# Side-chain changes in a minibinder against the ferric uptake regulation protein

The target was the ferric uptake regulation protein, a bacterial transcription factor that controls iron homeostasis.

Target sequence: MSHSATDKPHDHHHHDDAKGFVRAVEHASEERGLRLTPLRKEVLELVAAAGKPVKAYDLLDHLRERHGNAAPPTVYRALDFLLEHGFIHKLESINAFVSCHHPAEAHQVPFLICDVCSSAQEVCDERVAELIEAQAKAFGFRPQAQTLEVHGICKHCRKG

The site was mostly helical, with prolines and tyrosines lying among charged side chains. The binder was an 88-residue miniprotein.

Starting design: QRPSEEFRDVLDEAMREAYRRLMAGVDPDPDEDSEAVQRIYAIPMPASDSSEDEIAALRQILGEGGLQSPELRRRAREALEREERRAR

Computed backbone of the complex, before any changes:
């Protein structure tokens, strides 16, 4: 490999292996009384192992290879469960899903999305959410939903 | 053979809207044998990931009036038209 930039792992997205993340979700599910069925776990594993955002139809394609008769609602039910409980996050601008490594606040976390390699990086800075809230208040605006996704070119893809 | 990524995104959004409408007010963790689960499997779905099957599924969703969003209906019609031209 021509780059030594990977010698210092990034804090936010390269600490986890997929198996470790899935085990943490299993543990959290048991503590919260949530039913992480084999199918829900399998969908979670596929999202975690992808290393980049995953489309629902890609998940369906993988499940059909393994089980033959998977249907879109099967995937949607599993995704809804994982989204509701904060184990994955949906990137609205690209209609794709990623593992959520931040607890209850993942729904408000900004993402940086590379248009070249499709990598997605969580931005862990509460000042972004505070600024938006202050602006909404100043305009007398009542927020009901928030999505903040920044499209660009990641460090790796900028070097070419 | 396979439809464009743009078409697959639109079909996914269409099927998800139909799914969410059927699941409104239903327990988020229903039994597999429940009437609610059986109804979501009645949503038009492609038999395979081929262009022919995915086009047929989206066309059926539109024909059944399954999309409440005017914007999604417009996008679905446009996506069908483009994909049908590609398939010819």
């Amino acid at each position: 490999m021509s780059h030594s930039a990977t010698d210092k792992p990034h804090d936010h997205h390269h600490h986890d292996d997929a198996k470790g993340f899935v085990r943490a979700v299993e543990h959290a599910s048991e503590e919260r009384g949530l039913r992480l069925t084999p199918l829900r776990k399998e969908v979670l594993e596929l999202v975690a192992a992808a290393g980049k955002p995953v489309k629902a139809y890609d998940l369906l394609d993988h499940l059909r290879e393994r089980h033959g008769n998977a249907a879109p609602p099967t995937v949607y039910r599993a995704l809804d469960f994982l989204l509701e409980h904060g184990f994955i996050h949906k990137l609205e601008s690209i209609n794709a899903f990623v593992s959520c490594h931040h607890p209850a606040e993942a729904h408000q976390v900004p993402f940086l999305i590379c248009d070249v390699c499709s990598s997605a990086q969580e931005v862990c800075d509460e000042r972004v959410a505070e600024l938006i809230e202050a602006q909404a208040k100043a305009f007398g605006f009542r927020p009901q939903a928030q999505t903040l996704e920044v499209h660009g070119i990641c460090k790796h893809c900028r070097k070419g | 053979q396979r439809p464009s990524e743009e078409f697959r995104d639109v079909l996914d959004e269409a099927m998800r809207e139909a799914y969410r409408r059927l699941m409104a007010g239903v327990d988020p963790d229903p039994d597999e044998d429940s009437e609610a689960v059986q109804r979501i499997y009645a949503i038009p779905m492609p038999a395979s990931d081929s262009s022919e099957d995915e086009i047929a599924a989206l066309r059926q969703i539109l024909g059944e009036g399954g999309l409440q969003s005017p914007e999604l209906r417009r996008r679905a019609r446009e996506a069908l038209e483009r994909e049908e031209r590609r398939a010819r």

On the target, Ala71, Pro72, Pro73 and Tyr76 formed a largely nonpolar patch, with Arg77 and Asp80 alongside. A second stretch contributed Lys55, Tyr57, Asp61 and Arg64.

All structures and binding outcomes here were predicted, and none was measured. Each mutant was made by changing binder residues in the running best, which at first was the starting design.

## 1. Asp12Tyr, Tyr19Phe and Ile40Glu

In the binder's first helix, Asp12 hydrogen-bonded to target Tyr76 and Asn95, while Tyr19 lay against target Tyr76, Arg77 and Asp80 and hydrogen-bonded to the last. Ile40, in the second helix, rested on target Pro73 and Arg77.

Predicted affinity after these changes stood far below that of the running best. No reliable complex emerged, so the loss could not be traced to particular contacts or assigned to one change. The starting design was kept.

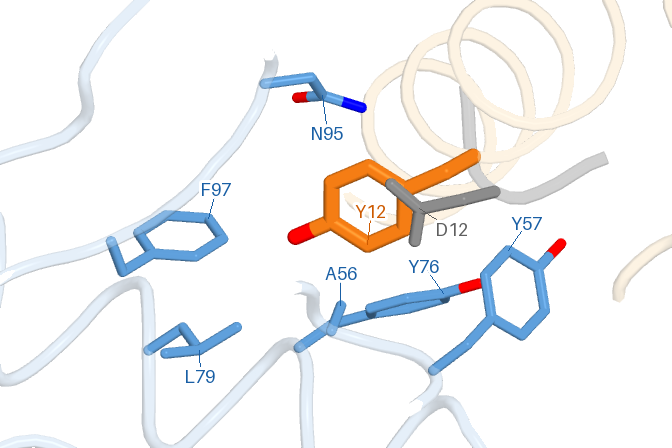
Asp12Tyr near target Tyr57, Tyr76 and Asn95, with the old side chain in gray, the new one in orange and target residues in blue. Throughout, dashed lines are the polar contacts of just the one model drawn; the text follows the consensus of the predictions, so the two can differ.

## 2. Pro46Ile

Pro46, in a binder loop, made a backbone hydrogen bond to target Arg64. The Pro46Ile mutant's binding was computed to be much weaker than that of the running best, and it was dropped. Its placement on the target was uncertain. Isoleucine can offer the same backbone carbonyl, so the cost may have come from losing proline's restraint on the loop.

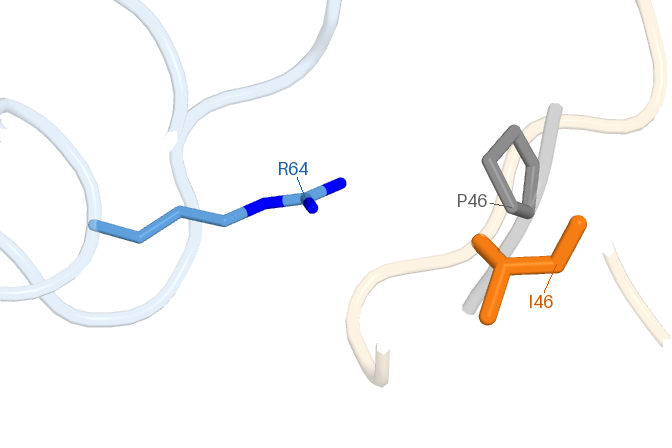
Pro46Ile beside target Arg64.

## 3. Pro46Gln

The same proline, with its backbone bond to target Arg64, was changed to polar glutamine. Pro46Gln greatly weakened predicted binding and was discarded. No dependable bound arrangement was found. Since polar and nonpolar replacements had both fared badly, loop shape seemed a likelier cause than polarity.

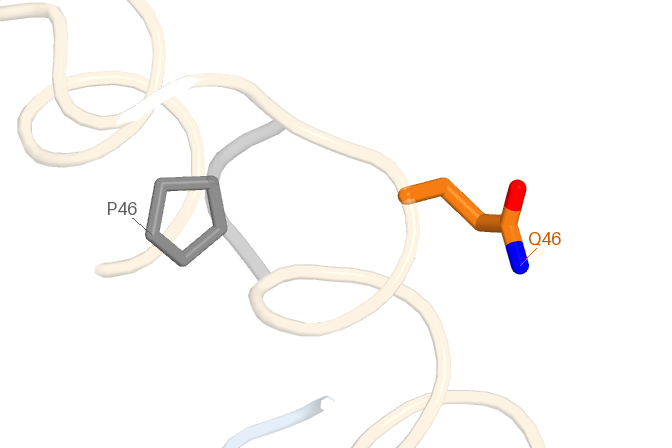
Pro46Gln laid onto the earlier design's pose, with no target residue near enough to draw.

## 4. Arg8Val

Arg8, in the first helix, lay against target Tyr57 and formed a salt bridge with target Asp61. Modelled affinity after Arg8Val fell far below that of the running best, so arginine stayed. The mutant could not be placed with confidence. Valine is short, uncharged and less suited to a helix, and probably could fill neither of arginine's roles.

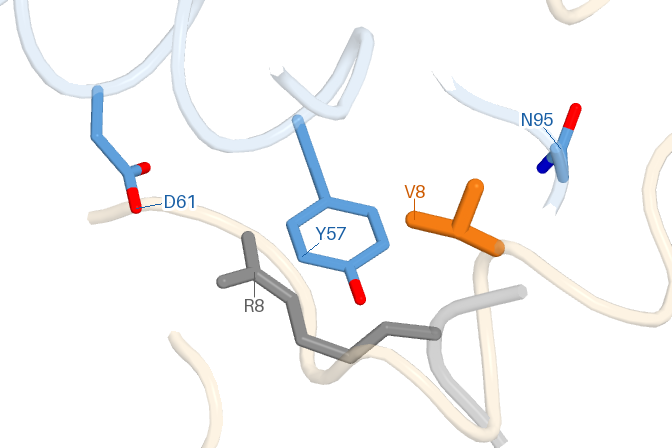
Arg8Val laid onto the earlier design's pose, with target Tyr57, Asp61 and Asn95.

## 5. Tyr19Phe, Glu32Phe and Pro46Ile

Tyr19 contacted target Tyr76, Arg77 and Asp80. In the binder's loops, Glu32 formed a salt bridge with target Arg77, and the Pro46 backbone bonded to target Arg64.

For this mutant, predicted binding was much weaker than that of the running best, and it was set aside without a trustworthy pose. Pro46Ile had been very damaging alone, so the result said little about either phenylalanine.

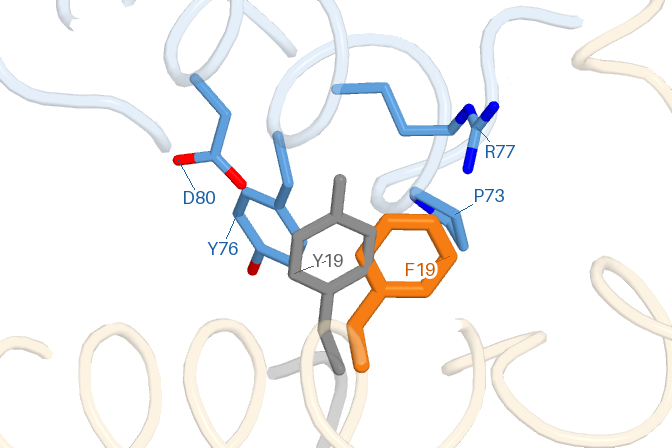
Tyr19Phe among target Pro73, Tyr76, Arg77 and Asp80.

## 6. Ile40Val, Ile43Leu and Asp49Ser

Ile40 rested on target Pro73 and Arg77. In the loop that followed, Ile43 had no consistent partner on the target, and Asp49 held its negative charge near target Asp61.

Together the changes greatly strengthened predicted binding, and this mutant became the running best. Val40 kept only the contact with target Pro73, Leu43 remained without a partner, and Ser49 hydrogen-bonded to target Asp61. Binder Asp9 also gained a hydrogen bond to target Tyr57. Trading charge repulsion for a hydrogen bond was a plausible source of the gain, although none of these changes was tested alone.

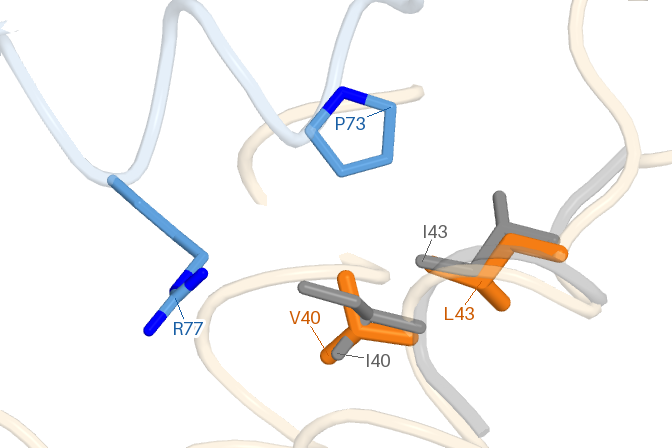
Ile40Val and Ile43Leu with target Pro73 and Arg77.

## 7. Met45Val

Met45 reached from a binder loop across target Pro72 and Pro73. Computed affinity after Met45Val stood far below that of the running best, and methionine was retained.

Val45 touched only target Pro72. Elsewhere, binder Arg2 lost its salt bridge to target Asp61, and binder Asp9 and Tyr19 lost their respective hydrogen bonds to target Tyr57 and Asp80. Valine was probably too short to span both prolines, which may have shifted the whole binder.

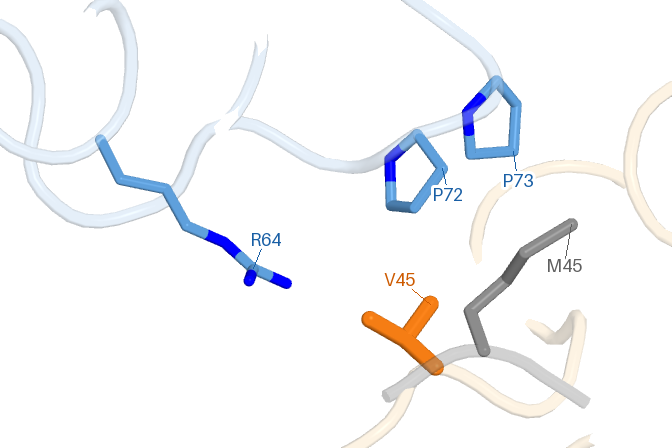
Met45Val with target Arg64, Pro72 and Pro73.

## 8. Glu32Tyr

Loop residue Glu32 paired with the positive charge of target Arg77. The Glu32Tyr mutant was predicted to bind much more weakly than the running best and was not carried forward. Its pose was too uncertain for contacts to be read. Neutral tyrosine cannot form a salt bridge, which suggested that the charge pairing mattered.

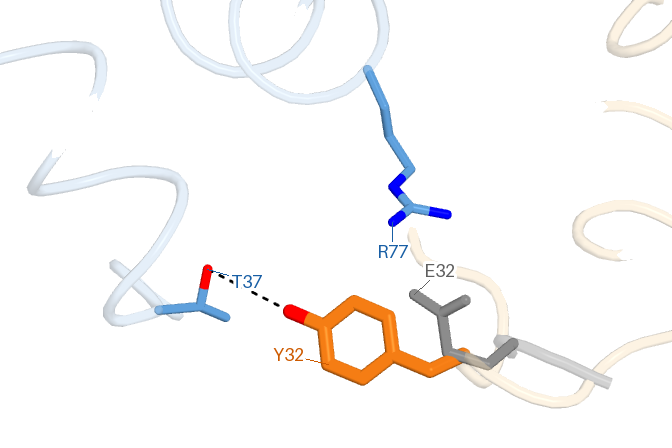
Glu32Tyr near target Thr37 and Arg77.

## 9. Tyr19Trp, Pro30Lys and Met45Ser

Tyr19 lay against target Tyr76, Arg77 and Asp80, loop residue Pro30 made a backbone hydrogen bond to target Arg77, and Met45 covered target Pro72 and Pro73.

The combination sharply weakened modelled binding and was dropped. No credible complex was obtained. A bulkier ring, a positive charge near target Arg77 and lost nonpolar packing could each have contributed, but their effects could not be separated.

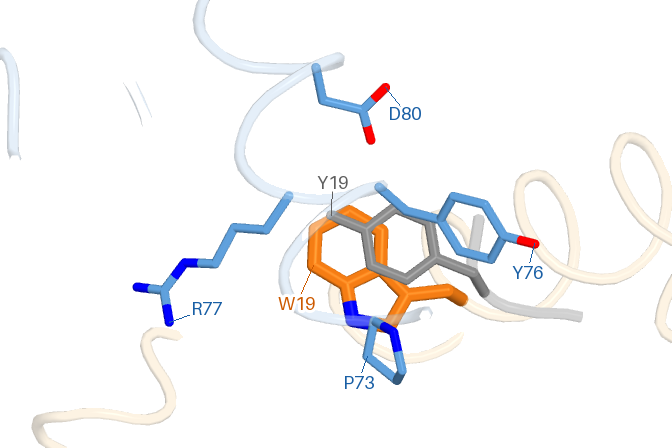
Tyr19Trp among target Pro73, Tyr76, Arg77 and Asp80.

## 10. Met45Ile

Met45, lying over target Pro72 and Pro73, was changed to a nonpolar residue of similar size. Predicted affinity after Met45Ile ended far below that of the running best, which was kept.

Ile45 reached only target Pro72, and binder Met15 lost its own contact with that proline. The links from binder Arg2 to target Asp61 and from binder Asp9 to target Tyr57 also disappeared. Like valine, isoleucine branches next to the backbone, so the position seemed to need methionine's length and flexibility.

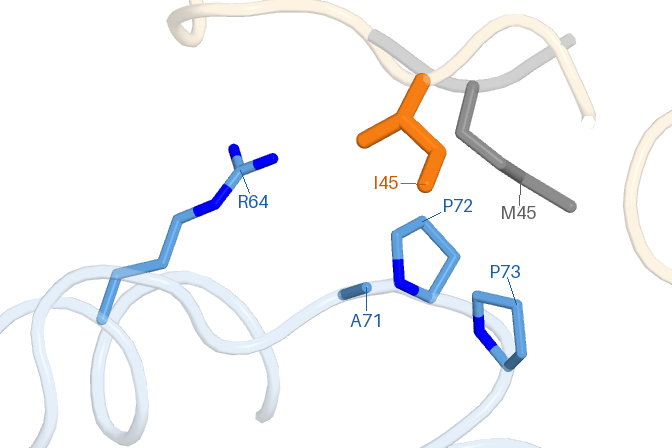
Met45Ile with target Arg64, Ala71, Pro72 and Pro73.

## 11. Tyr19Gln

Tyr19, which contacted target Tyr76 and Arg77 and hydrogen-bonded to target Asp80, was changed on its own. Binding of the Tyr19Gln mutant was computed to be much weaker than that of the running best, so tyrosine stayed.

Gln19 touched target Pro73 and Tyr76 but no longer Arg77 or Asp80. Binder Asp9, Pro30 and Tyr41 lost hydrogen bonds to target Tyr57, Arg77 and Thr74 respectively, with Tyr41 now simply resting against the threonine. The aromatic ring probably supplied a broad surface that glutamine could not match.

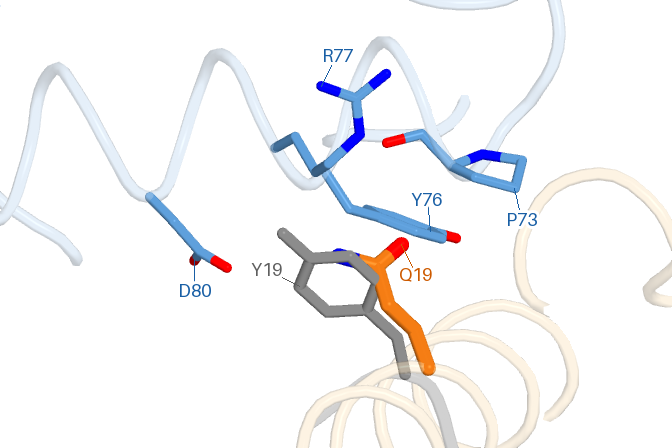
Tyr19Gln among target Pro73, Tyr76, Arg77 and Asp80.

## 12. Asp9Arg

Asp9, in the first helix, formed a salt bridge with target Lys55 and a hydrogen bond with target Tyr57. Asp9Arg greatly weakened predicted binding and was discarded. The binder had no well-defined position on the target. Reversing the charge likely turned attraction to the lysine into repulsion.

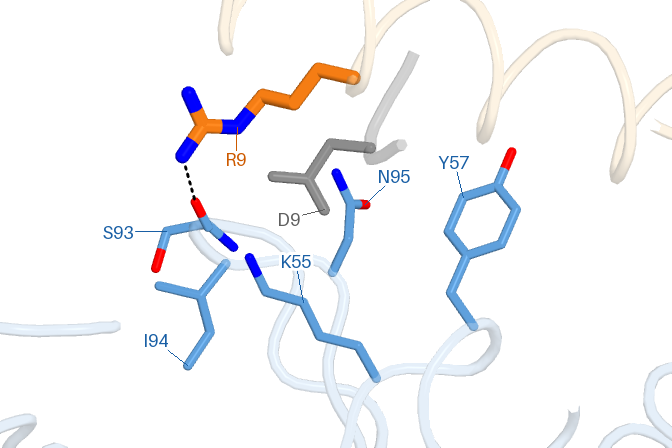
Asp9Arg near target Lys55, Tyr57 and Asn95.

## 13. Ser49His

Loop residue Ser49 hydrogen-bonded to target Asp61. Expected affinity after Ser49His stood far below that of the running best, and serine was retained.

His49 still bonded to target Asp61, but binder Asp9 and Tyr41 lost their hydrogen bonds to target Tyr57 and Thr74. The local bond was evidently not enough, and accommodating the larger ring may have displaced other parts of the interface.

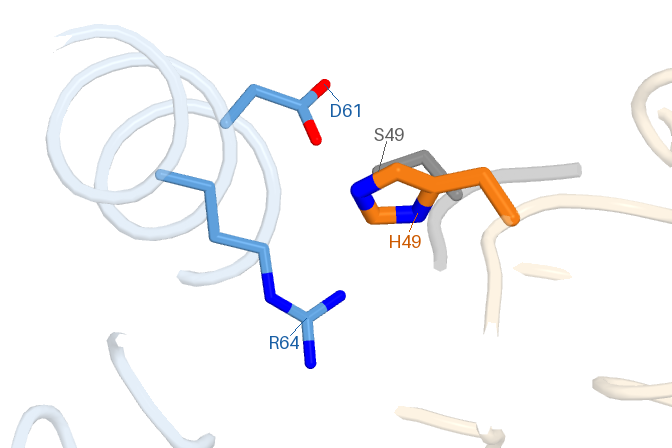
Ser49His beside target Asp61 and Arg64.

## 14. Ile55Arg

Ile55, in the binder's third helix, made no persistent contact with the target. The Ile55Arg mutant's predicted binding was stronger than that of the running best, which it replaced. Binder Arg55 had no regular target partner either, so the contacts did not explain the gain. An effect on the binder's fold or overall charge was possible.

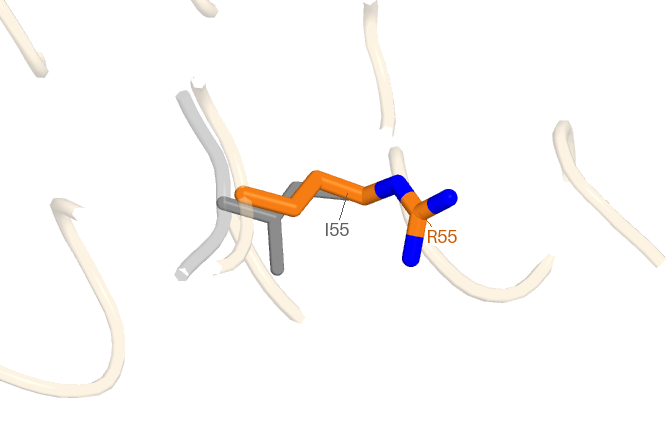
Ile55Arg, with no target residue near enough to draw.

## 15. Arg20Asn

Arg20, in the first helix, had no stable target contact in the running best, although in the starting design it had sat near the like charge of target Lys90. Arg20Asn strengthened modelled binding, and this mutant became the running best.

Asn20 also lacked a partner, but other binder residues gained contacts. Asp12 added a backbone hydrogen bond with target Tyr76, Arg16 formed a salt bridge with target Asp80, and Tyr19 reached target Pro73. Removing a long, positive side chain may have let the helix settle more closely.

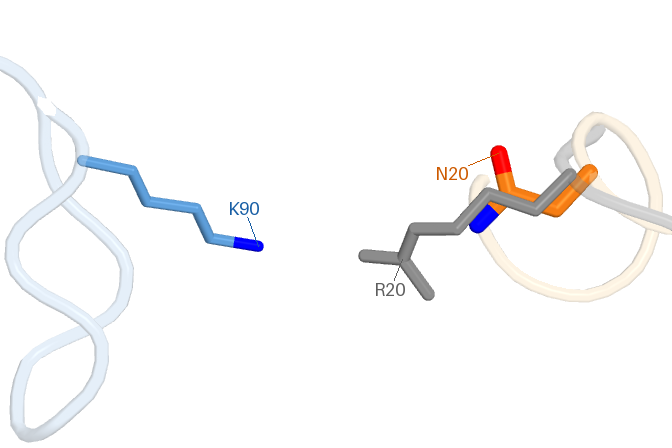
Arg20Asn near target Lys90.

## 16. Ser48Ile

Loop residue Ser48 only grazed target Arg64. Predicted affinity after Ser48Ile fell far below that of the running best, and the change was dropped.

Ile48 made a backbone hydrogen bond to target Arg64. However, binder Asp9 no longer packed against target Tyr57, and binder Tyr41 lost its hydrogen bond to the backbone of target Thr74. The branched side chain may have reshaped the loop at the expense of contacts farther away.

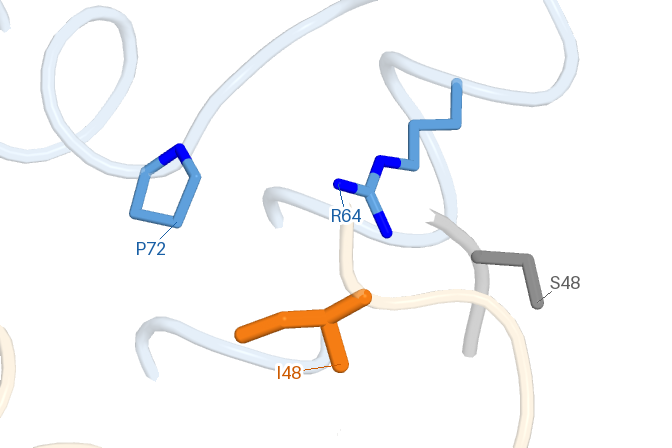
Ser48Ile with target Arg64 and Pro72.

## The final design

The overall best was mutant 15, which carried Arg20Asn, Ile40Val, Ile43Leu, Asp49Ser and Ile55Arg. Its predicted binding was far stronger than that of the starting design, and its interface was modelled with confidence.

Final sequence: QRPSEEFRDVLDEAMREAYNRLMAGVDPDPDEDSEAVQRVYALPMPASSSSEDERAALRQILGEGGLQSPELRRRAREALEREERRAR

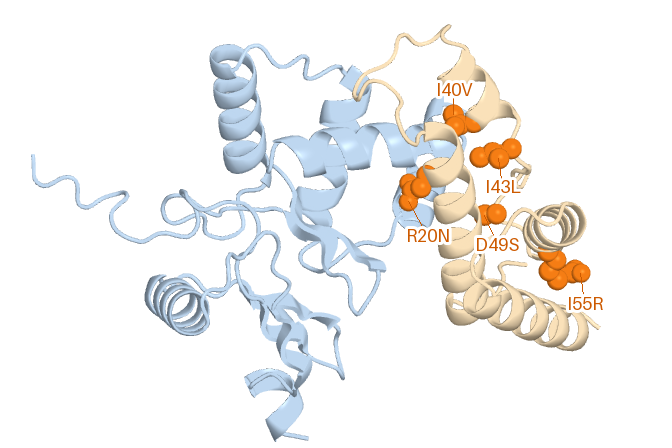
The final complex, with the target in pale blue, the binder in pale orange and side chains that differ from the start as orange spheres.

## What this target wanted from a binder

The predictions favored nonpolar and aromatic cover over target Ala71, Pro72, Pro73 and Tyr76, supplied by binder Met15, Tyr19, Val40, Tyr41 and Met45. Position 45 did best with long, flexible methionine, and position 19 with tyrosine. In the final design Tyr19 no longer hydrogen-bonded to target Asp80, which suggested that its ring mattered more than that bond.

Around this patch, they favored complementary charges. Binder Arg2 and Arg8 paired with target Asp61, and binder Arg16 with target Asp80. Binder Asp9, Asp29 and Glu32 paired with target Lys55, Arg40 and Arg77 respectively. Binder Asp12 added hydrogen bonds to target Tyr76 and Asn95, as did binder Tyr41 to target Thr74. The preferred loop had proline at position 46 and small, neutral serine at 49. Away from direct contact, asparagine at 20 and arginine at 55 each helped.

The predictions argued against removing or reversing paired charges, replacing Pro46, placing valine or isoleucine at 45, and adding bulk at 48 or 49. Every lower-ranked mutant with a readable pose had lost some contact between binder Asp9 and target Tyr57, even when the changed residue kept or gained a hydrogen bond. A change was therefore best judged by its effect on the whole interface.